A single arginine stands out in this site: a positive charge on a helix, beside a surface that is otherwise largely hydrophobic. The target is a PDC sensor domain-containing protein from Nostocales, and the sequence shown may be only one domain of it.

Target sequence: MSKKITAKNRAEIETALEELAKNFAPNPANIDSIFCKLINYLNHQPLIFGAAFAFSPKIFKMSPFVYRGDNGMEYKDIAQSIDYTTAIWYEVPVNQKKALWSVPYFDFGRSGESLLLTTYSIPLFQDGDQSLIGVLTSDLMLAKIIEPISVCEPVLH

The starting binder is a 66-residue, three-helix minibinder.

Starting binder sequence: MTLKELKKEFKKIMKTAKEKGEEELEKKFSEFYKKLVEVLDDIDDDMDPLDALIEIIYDDDDDEEE

Folding the sequences together gives this model.
Amino acid sequence: MSKKITAKNRAEIETALEELAKNFAPNPANIDSIFCKLINYLNHQPLIFGAAFAFSPKIFKMSPFVYRGDNGMEYKDIAQSIDYTTAIWYEVPVNQKKALWSVPYFDFGRSGESLLLTTYSIPLFQDGDQSLIGVLTSDLMLAKIIEPISVCEPVLH
Amino acid sequence: MTLKELKKEFKKIMKTAKEKGEEELEKKFSEFYKKLVEVLDDIDDDMDPLDALIEIIYDDDDDEEE
Repeated sequence: MSKKITAKNRAEIETALEELAKNFAPNPANIDSIFCKLINYLNHQPLIFGAAFAFSPKIFKMSPFVYRGDNGMEYKDIAQSIDYTTAIWYEVPVNQKKALWSVPYFDFGRSGESLLLTTYSIPLFQDGDQSLIGVLTSDLMLAKIIEPISVCEPVLH
Repeated sequence: MTLKELKKEFKKIMKTAKEKGEEELEKKFSEFYKKLVEVLDDIDDDMDPLDALIEIIYDDDDDEEE
């Protein structure tokens, strides 16, 4: 049984992430608080694969990320895997200075599965001077692709 | 090109996705998504391309083999 995602579901995701953003107040000295807020967000958003907050590197080179892994919620720092400043879910909202859904993109290798995602991103700016604090994101999974089995386990029986 | 033809193209991309390298898969999907945008513009449909893609993905398979 697959649940149809609709424009209403996307609007609900937008509202929920914007509500989180209002009082998010990310502090690089308290990363645990960021993870807790993302976990709570994800617990209330069943259609969402994952949520992240990516700091501006001028503040802190880190991006807390919580997602639905094979064994429940998992978390990591995206900065350990990639330079997230070039990812479309970071770069585009920063350049356009507004919240938006990304064009669909593939996310390879997070959990041993390839995923087709779209991401709602909210760039957060300091009051008054428009300097970037970071980008708050919510990932909607559009499709899941099972990768080919590695050749070190041959299919011969 | 029609939306029905695009739906078939998407399903083919996904059906063969596991056999493609990452770069080829991204290229094929990018070409598909660009065509979707162009088709929506051609038929003067105000639907957001992302919502149109969601409808393609979550459409029940019962209708495709008819």

Nothing here was measured: structures and outcomes alike are computed. In the starting model, the target's Arg10 was held by salt bridges from two binder acids, Asp48 and Asp51. Around that charged spot, the binder's second helix laid Leu25, Glu26, Phe29 and Tyr33 along target residues Val103 to Phe108, with Phe29 also reaching Leu116. The third helix placed Leu50 against Arg10, Trp101, Pro104 and Thr118, and set Ile54, Ile57 and Tyr58 near the target's Ile5 and Leu142. Each trial below was compared with the best design so far, called the template.

Trial 1 made one edit, Phe29Tyr, in the middle of the binder's second helix. Its outcome for engagement of the target was a predicted loss. Phe29 had sat against the target's Pro104, Phe106 and Leu116. Tyr29 kept all three and added a hydrogen bond to the backbone of Pro104, but the Asp48 salt bridge to Arg10 disappeared. One likely reason is that a polar hydroxyl suits this greasy patch poorly. The template stayed as it was.

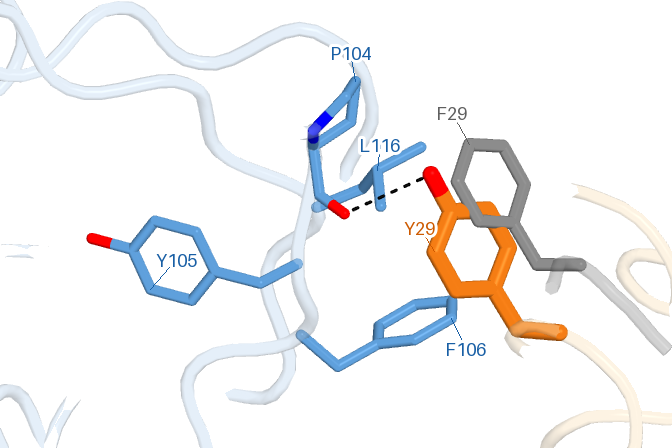
Phe29Tyr beside target residues Pro104, Tyr105, Phe106 and Leu116, with the old side chain gray, the new one orange and the target blue. The close-ups each come from a single predicted structure, whose polar contacts are dashed; the text follows the consensus of the predictions, so the two can differ.

Trial 2 paired Glu22Phe, early in helix 2, with Asp51Tyr, on helix 3. On the target, this was a probable impairment. Phe22 widened the contact from Phe108 alone to Phe106, Phe108 and Ser114. Tyr51, however, gave up the salt bridge to Arg10 and kept only a marginal touch. Losing a negative charge opposite an arginine probably hurt, though the two edits were not separated. The template was kept.

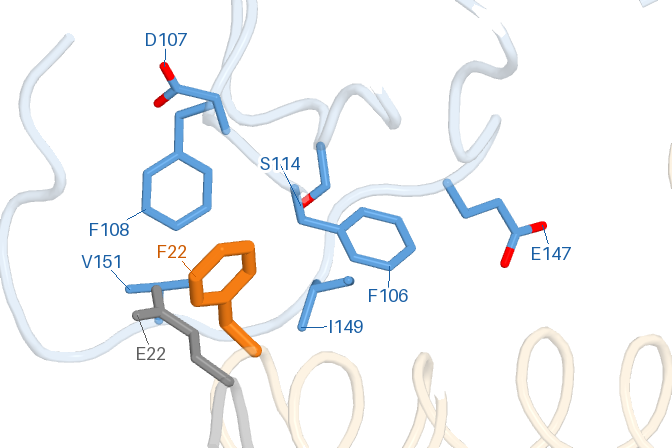
Glu22Phe with target residues Phe106, Asp107, Phe108, Ser114, Glu147, Ile149 and Val151.

Trial 3 combined Leu25Val and Phe29Trp, both on helix 2. Scored against the target, the pair gave a predicted loss in affinity. Val25 still met Phe106 and Phe108, and Trp29 still met Pro104, Phe106 and Leu116, with a new hydrogen bond to the backbone of Pro104. Elsewhere, Asp48 lost its salt bridge to Arg10 and Leu50 lost Trp101. The larger indole may have been too bulky for the space that phenylalanine filled, but the smaller Val25 could share the blame. The template did not change.

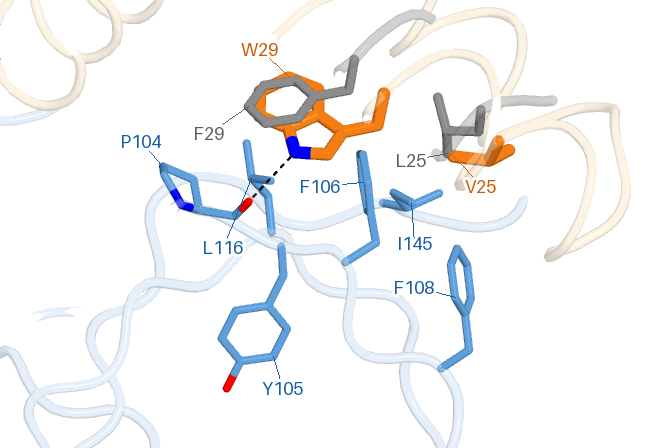
Leu25Val and Phe29Trp with target residues Pro104, Tyr105, Phe106, Phe108, Leu116 and Ile145.

Trial 4 joined Glu22Ala, on helix 2, to Leu50Arg, near the start of helix 3. Predicted engagement of the target waned. Ala22 still met Phe108. Arg50 kept Trp101, Pro104 and Thr118 and reached Leu142, but it brought a second positive charge close to the target's Arg10. That repulsion is a plausible cause, and the whole binder shifted in the model. The template stood.

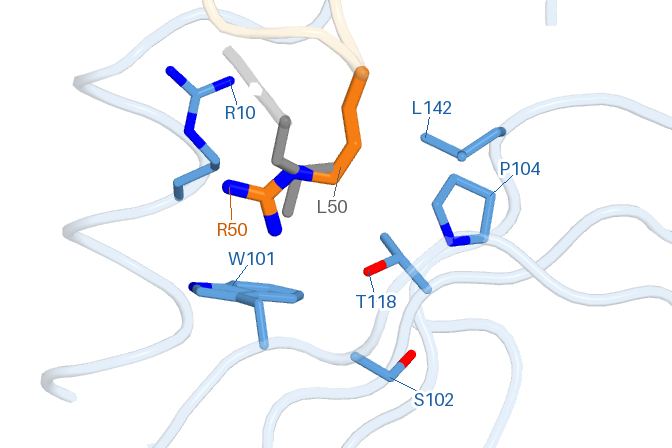
Leu50Arg with target residues Arg10, Trp101, Ser102, Pro104, Thr118 and Leu142.

Trial 5 brought together Ala17Val, on helix 1, and Tyr33Met, toward the end of helix 2. The predicted effect on binding was negative. Val17 kept the contact with Ile145 that Ala17 had made. Met33 held no lasting contact, whereas Tyr33 had covered Val103 and Pro104, and the binder again moved. The loss of an aromatic ring over that loop is the likelier reason, but the edits were tried only together. The template was retained.

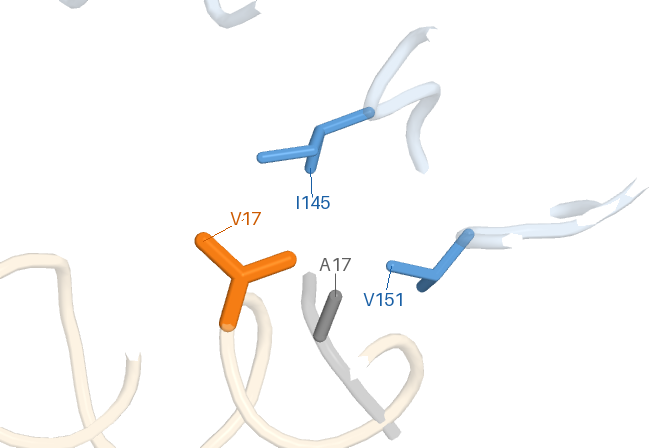
Ala17Val with target residues Ile145 and Val151.

Trial 6 put Glu22Lys, on helix 2, together with Leu40Ala, farther along the same helix. With these edits introduced, the binder was predicted to become a tighter one. Lys22 met Phe108 just as Glu22 had, and position 40 had no steady contact with the target before or after. The contacts therefore do not explain the gain, and neither edit can be credited alone. Both were carried forward into a new template.

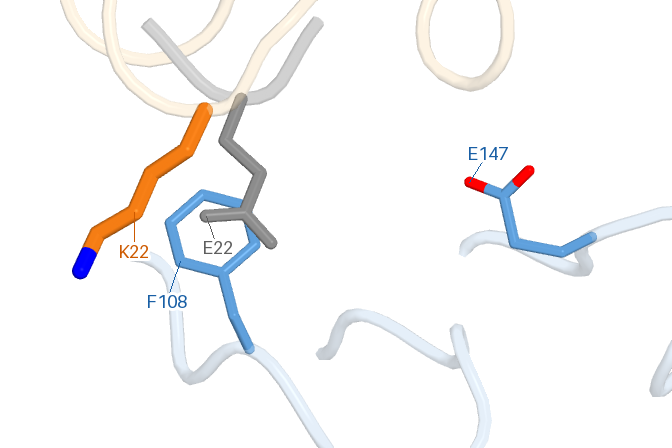
Glu22Lys with target residues Phe108 and Glu147.

Trial 7 tested Glu26Ala, on helix 2, with Tyr58Phe, near the end of helix 3. The outcome for engagement of the target was a large predicted loss. In the template, Glu26 lay against Phe108, while Tyr58 lay against Ile5 and hydrogen-bonded to the backbone of Leu142. The variant had no placement reliable enough to read new contacts from, so the cause stays open. The template was unchanged.

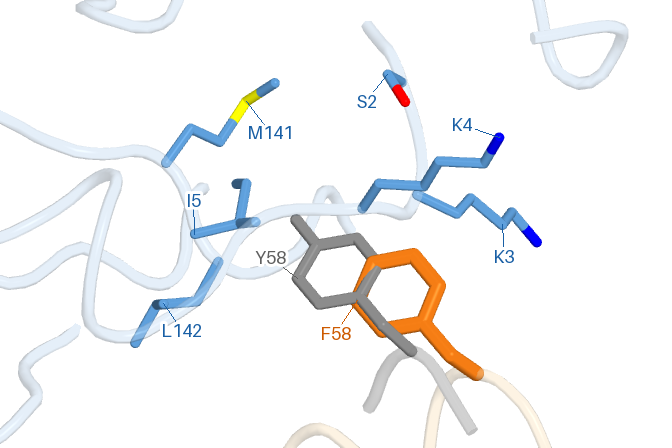
Tyr58Phe, with the variant laid onto the earlier design's pose, near target residues Ser2, Lys3, Lys4, Ile5, Met141 and Leu142.

Trial 8 made Tyr33Trp, on helix 2, and Leu53Phe, on helix 3. On the target, this was a probable wash. Trp33 kept both Val103 and Pro104. Phe53 held Pro104 and added Leu116 and Leu142, yet those extra contacts brought no predicted benefit. Swapping one aromatic ring for another at position 33 may simply preserve what matters there. The template remained in place.

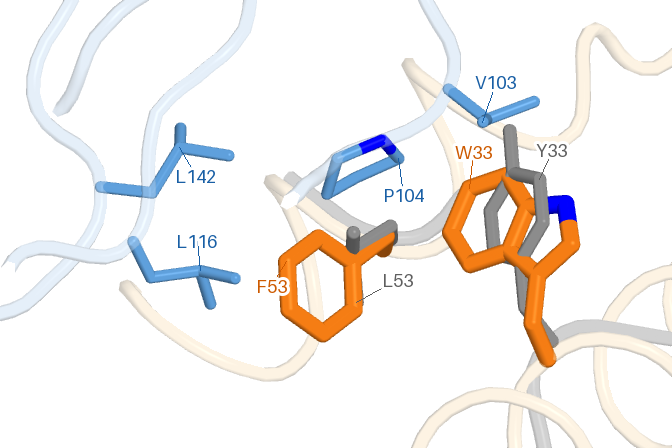
Tyr33Trp and Leu53Phe with target residues Val103, Pro104, Leu116 and Leu142.

Trial 9 tried Phe29Leu, on helix 2, with Leu53Val, on helix 3. Scored against the target, the variant showed a large predicted loss in affinity. Leu29 kept Pro104, Phe106 and Leu116 and even gained Tyr105, and Val53 kept Pro104. The contact lists alone do not account for so steep a drop. The loss of the aromatic ring at 29 may contribute, but Leu53Val was changed too. The template held.

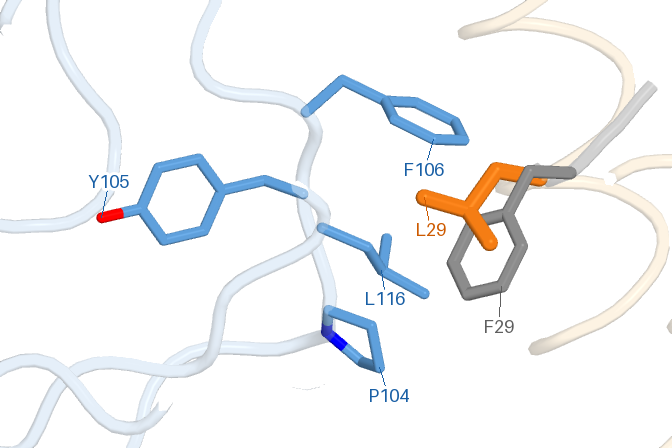
Phe29Leu with target residues Pro104, Tyr105, Phe106 and Leu116.

Trial 10 coupled Glu26Ala, on helix 2, with Ile54Leu, on helix 3. Engagement of the target was predicted to wane sharply. In the template, Glu26 touched Phe108, and Ile54 filled a space among Ile5, Arg10 and Leu142. Once more the variant lacked a trustworthy placement, so its contacts cannot explain the result. Glu26Ala had also been present in trial 7, which casts suspicion on it without proving its role. The template was not replaced.

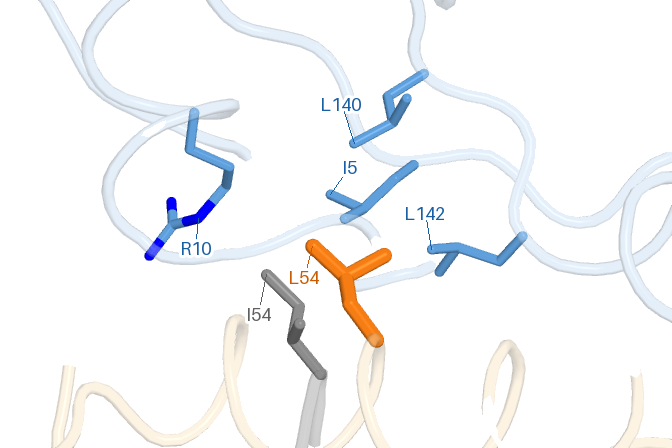
Ile54Leu with target residues Ile5, Arg10, Leu140 and Leu142.

Trial 11 was a single edit, Phe29Gly, at the same central position on helix 2. Its predicted effect on binding was negative. Phe29's contacts with Pro104, Phe106 and Leu116 shrank to a faint touch on Phe106, and Glu26 lost Phe108. With no side chain to bury, glycine probably left the hydrophobic patch uncovered. The template stayed.

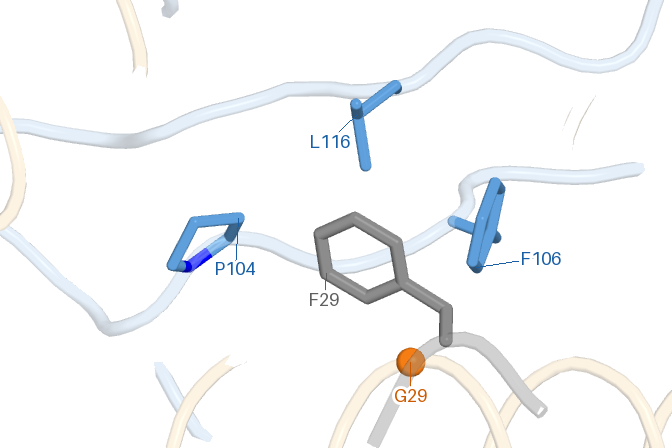
Phe29Gly with target residues Pro104, Phe106 and Leu116.

Trial 12 set Lys18Arg, on helix 1, beside Leu25Ala, on helix 2. With both introduced, the binder was predicted to become a weaker one. Arg18 moved from Glu147 and Pro148 to Ile145 and Ile146. Ala25 kept Phe106 but lost Phe108, and Glu26 lost Phe108 as well. The smaller side chain at 25 probably covers the target's phenylalanines less well, though the arginine was not tested apart from it. The template was kept.

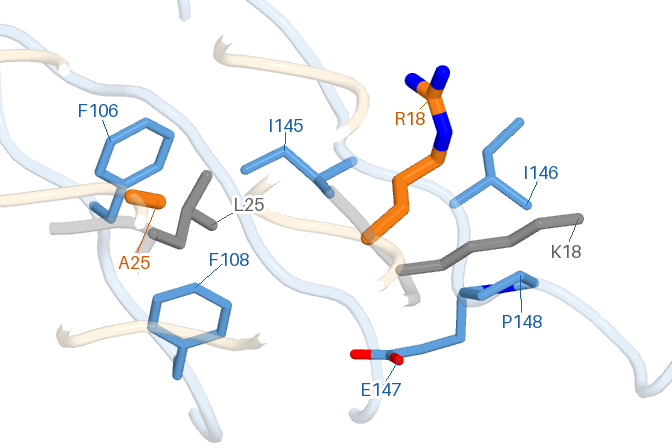
Lys18Arg and Leu25Ala with target residues Phe106, Phe108, Ile145, Ile146, Glu147 and Pro148.

Trial 13 made Tyr58Phe, near the end of helix 3, and Asp59Gly, in the loop just after it. The outcome for engagement of the target was a predicted improvement. Phe58 gave up the hydrogen bond to the backbone of Leu142 but met Lys4, Ile5 and Leu142 through its ring. Position 59 touched nothing steadily in either version. A purely hydrophobic ring may suit this spot, but the credit belongs to the pair. Both edits were carried forward into a new template. Since Phe58 was accepted here, the failure in trial 7 points more toward Glu26Ala.

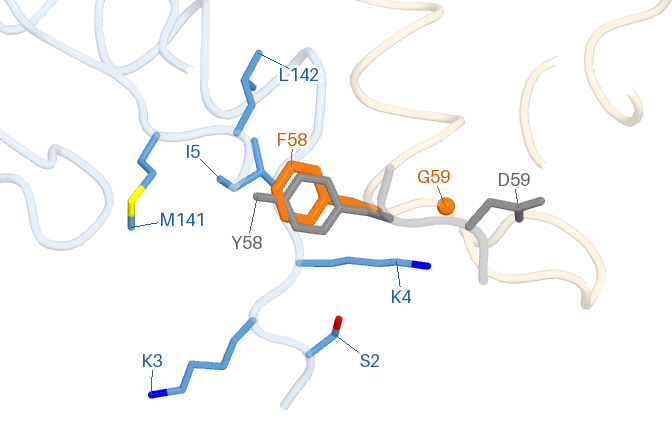
Tyr58Phe and Asp59Gly with target residues Ser2, Lys3, Lys4, Ile5, Met141 and Leu142.

Trial 14 changed only Phe10Tyr, on helix 1. On the target, this was a probable improvement. Phe10 had only grazed Leu116, and Tyr10 grazed Leu116 and Ala143. Nearby, Met14 gained Phe106, while Leu25 exchanged Ile145 for Phe108. A tyrosine hydroxyl is easily tolerated at a lightly covered edge, which may be why the change was accepted, but the contacts do not clearly explain a gain. The edit was carried forward into a new template.

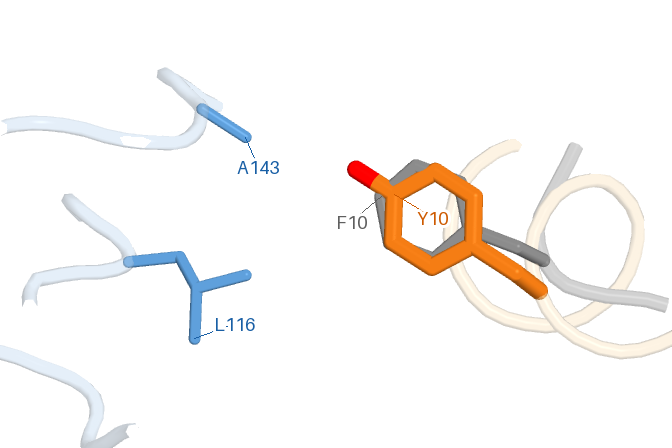
Phe10Tyr with target residues Leu116 and Ala143.

Trial 15 combined Leu50Val and Phe58Met, both on helix 3. Scored against the target, the variant showed a predicted loss in affinity. Val50 kept Arg10 and Pro104 but lost Trp101 and Thr118. Met58 kept Lys4 and Ile5 but lost Leu142, which Ile54 picked up instead. Valine's shorter side chain probably fills less of the space at 50, with Met58 a possible contributor. The template was retained.

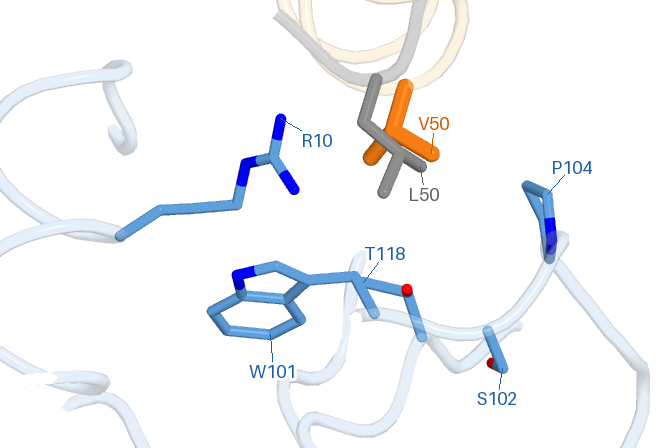
Leu50Val with target residues Arg10, Trp101, Ser102, Pro104 and Thr118.

Trial 16 made one edit, Tyr33Lys, toward the end of helix 2. Predicted engagement of the target waned markedly. Tyr33 had covered Val103 and Pro104; Lys33 offered only a hydrogen bond to the backbone of Pro104. Met14 lost Phe106, Leu25 lost Phe108 and Leu50 lost Pro104. A flexible, charged chain is probably a poor stand-in for an aromatic ring on this hydrophobic loop. The template did not move.

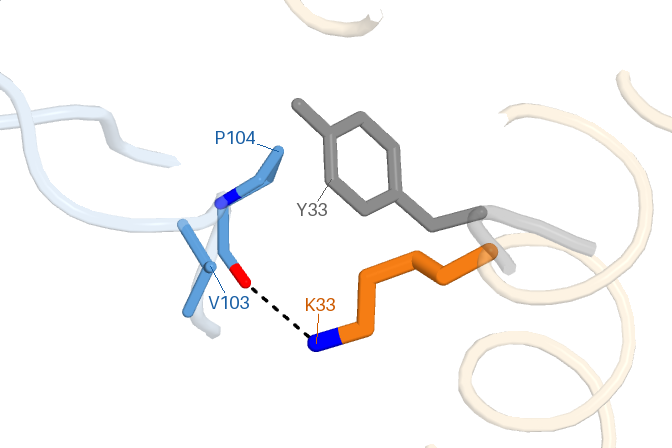
Tyr33Lys with target residues Val103 and Pro104.

Trial 17 tested Asp44Pro, in the loop between helices 2 and 3, with Leu50Ile, on helix 3. The predicted effect on binding was negative. Position 44 had no steady contact either way. Ile50 kept Arg10 and Trp101 but lost Pro104 and Thr118. Isoleucine's different shape may fit less well here, although a proline in the loop could also have disturbed the binder itself. The template stood.

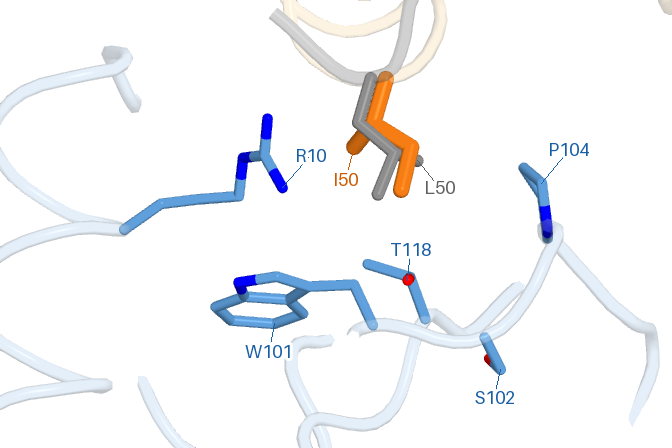
Leu50Ile with target residues Arg10, Trp101, Ser102, Pro104 and Thr118.

Trial 18 paired Ile54Asp with Phe58Ile, both on helix 3. With these in place, the binder was predicted to become a weaker one. Asp54 kept Ile5 and hydrogen-bonded to its backbone, but lost Thr6 and Arg10. Ile58 met Lys3 and Lys4 in place of Lys4, Ile5 and Leu142. Putting a charge where a hydrophobic side chain had been probably cost more than the hydrogen bond returned, but the edits were not separated. The template was unchanged.

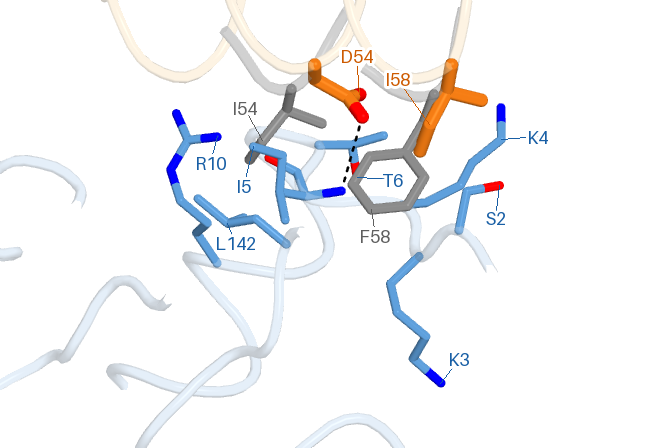
Ile54Asp and Phe58Ile with target residues Ser2, Lys3, Lys4, Ile5, Thr6, Arg10 and Leu142.

Trial 19 made Lys11Arg, on helix 1, and Glu66Gln, at the binder's last residue. The outcome for engagement of the target was predicted to be no change. Neither position had a steady contact before or after, and the only difference noted was that Lys18 lost Pro148. Edits this far from the interface, one of them keeping its charge, would be expected to matter little. The template was kept.

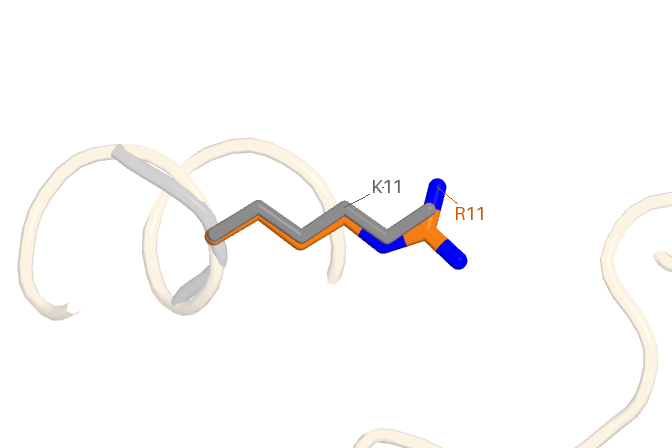
Lys11Arg, with no target residue close enough to be drawn.

The best design overall is therefore the template set in trial 14, which carries Phe10Tyr, Glu22Lys, Leu40Ala, Tyr58Phe and Asp59Gly. It is predicted to be far better than the start, with a confidently modelled interface.

Final binder sequence: MTLKELKKEYKKIMKTAKEKGKEELEKKFSEFYKKLVEVADDIDDDMDPLDALIEIIFGDDDDEEE

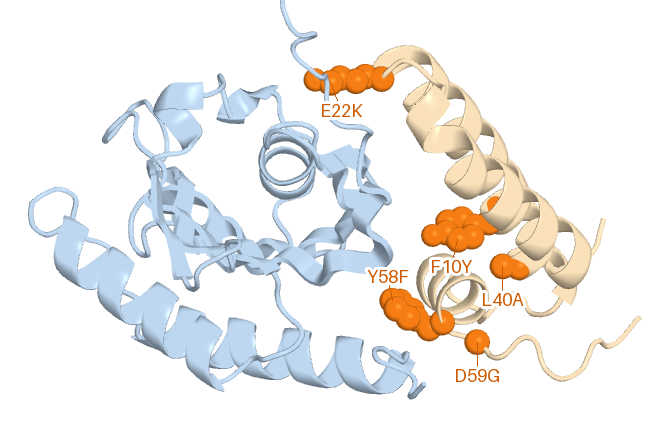
The whole final complex, with the target pale blue, the binder pale orange and the side chains that differ from the start shown as orange spheres.

What this target wants, as far as the predictions go, is a hydrophobic face with acids set beside it for Arg10. Binder position 29 favors phenylalanine against Pro104, Phe106 and Leu116: tyrosine and glycine each lost alone, and tryptophan and leucine lost in company. Position 33 favors an aromatic ring over Val103 and Pro104; tryptophan was tolerated alongside Leu53Phe, while lysine alone cost a great deal. Leucine is favored at 50, where arginine, valine and isoleucine all fared worse, though always with a second edit. Leucine at 25, isoleucine at 54 and phenylalanine at 58 look worth keeping on similarly shared evidence. Asp48 and Asp51 should stay acidic to pair with Arg10, and added positive charge beside that arginine is best avoided. Glu26 also merits caution, since both variants that replaced it with alanine fell far behind. Lys22 and Tyr10 belong to the best design, but their contacts do not show why. Finally, an extra contact or hydrogen bond is no guarantee: several variants gained one and were still predicted to bind less well.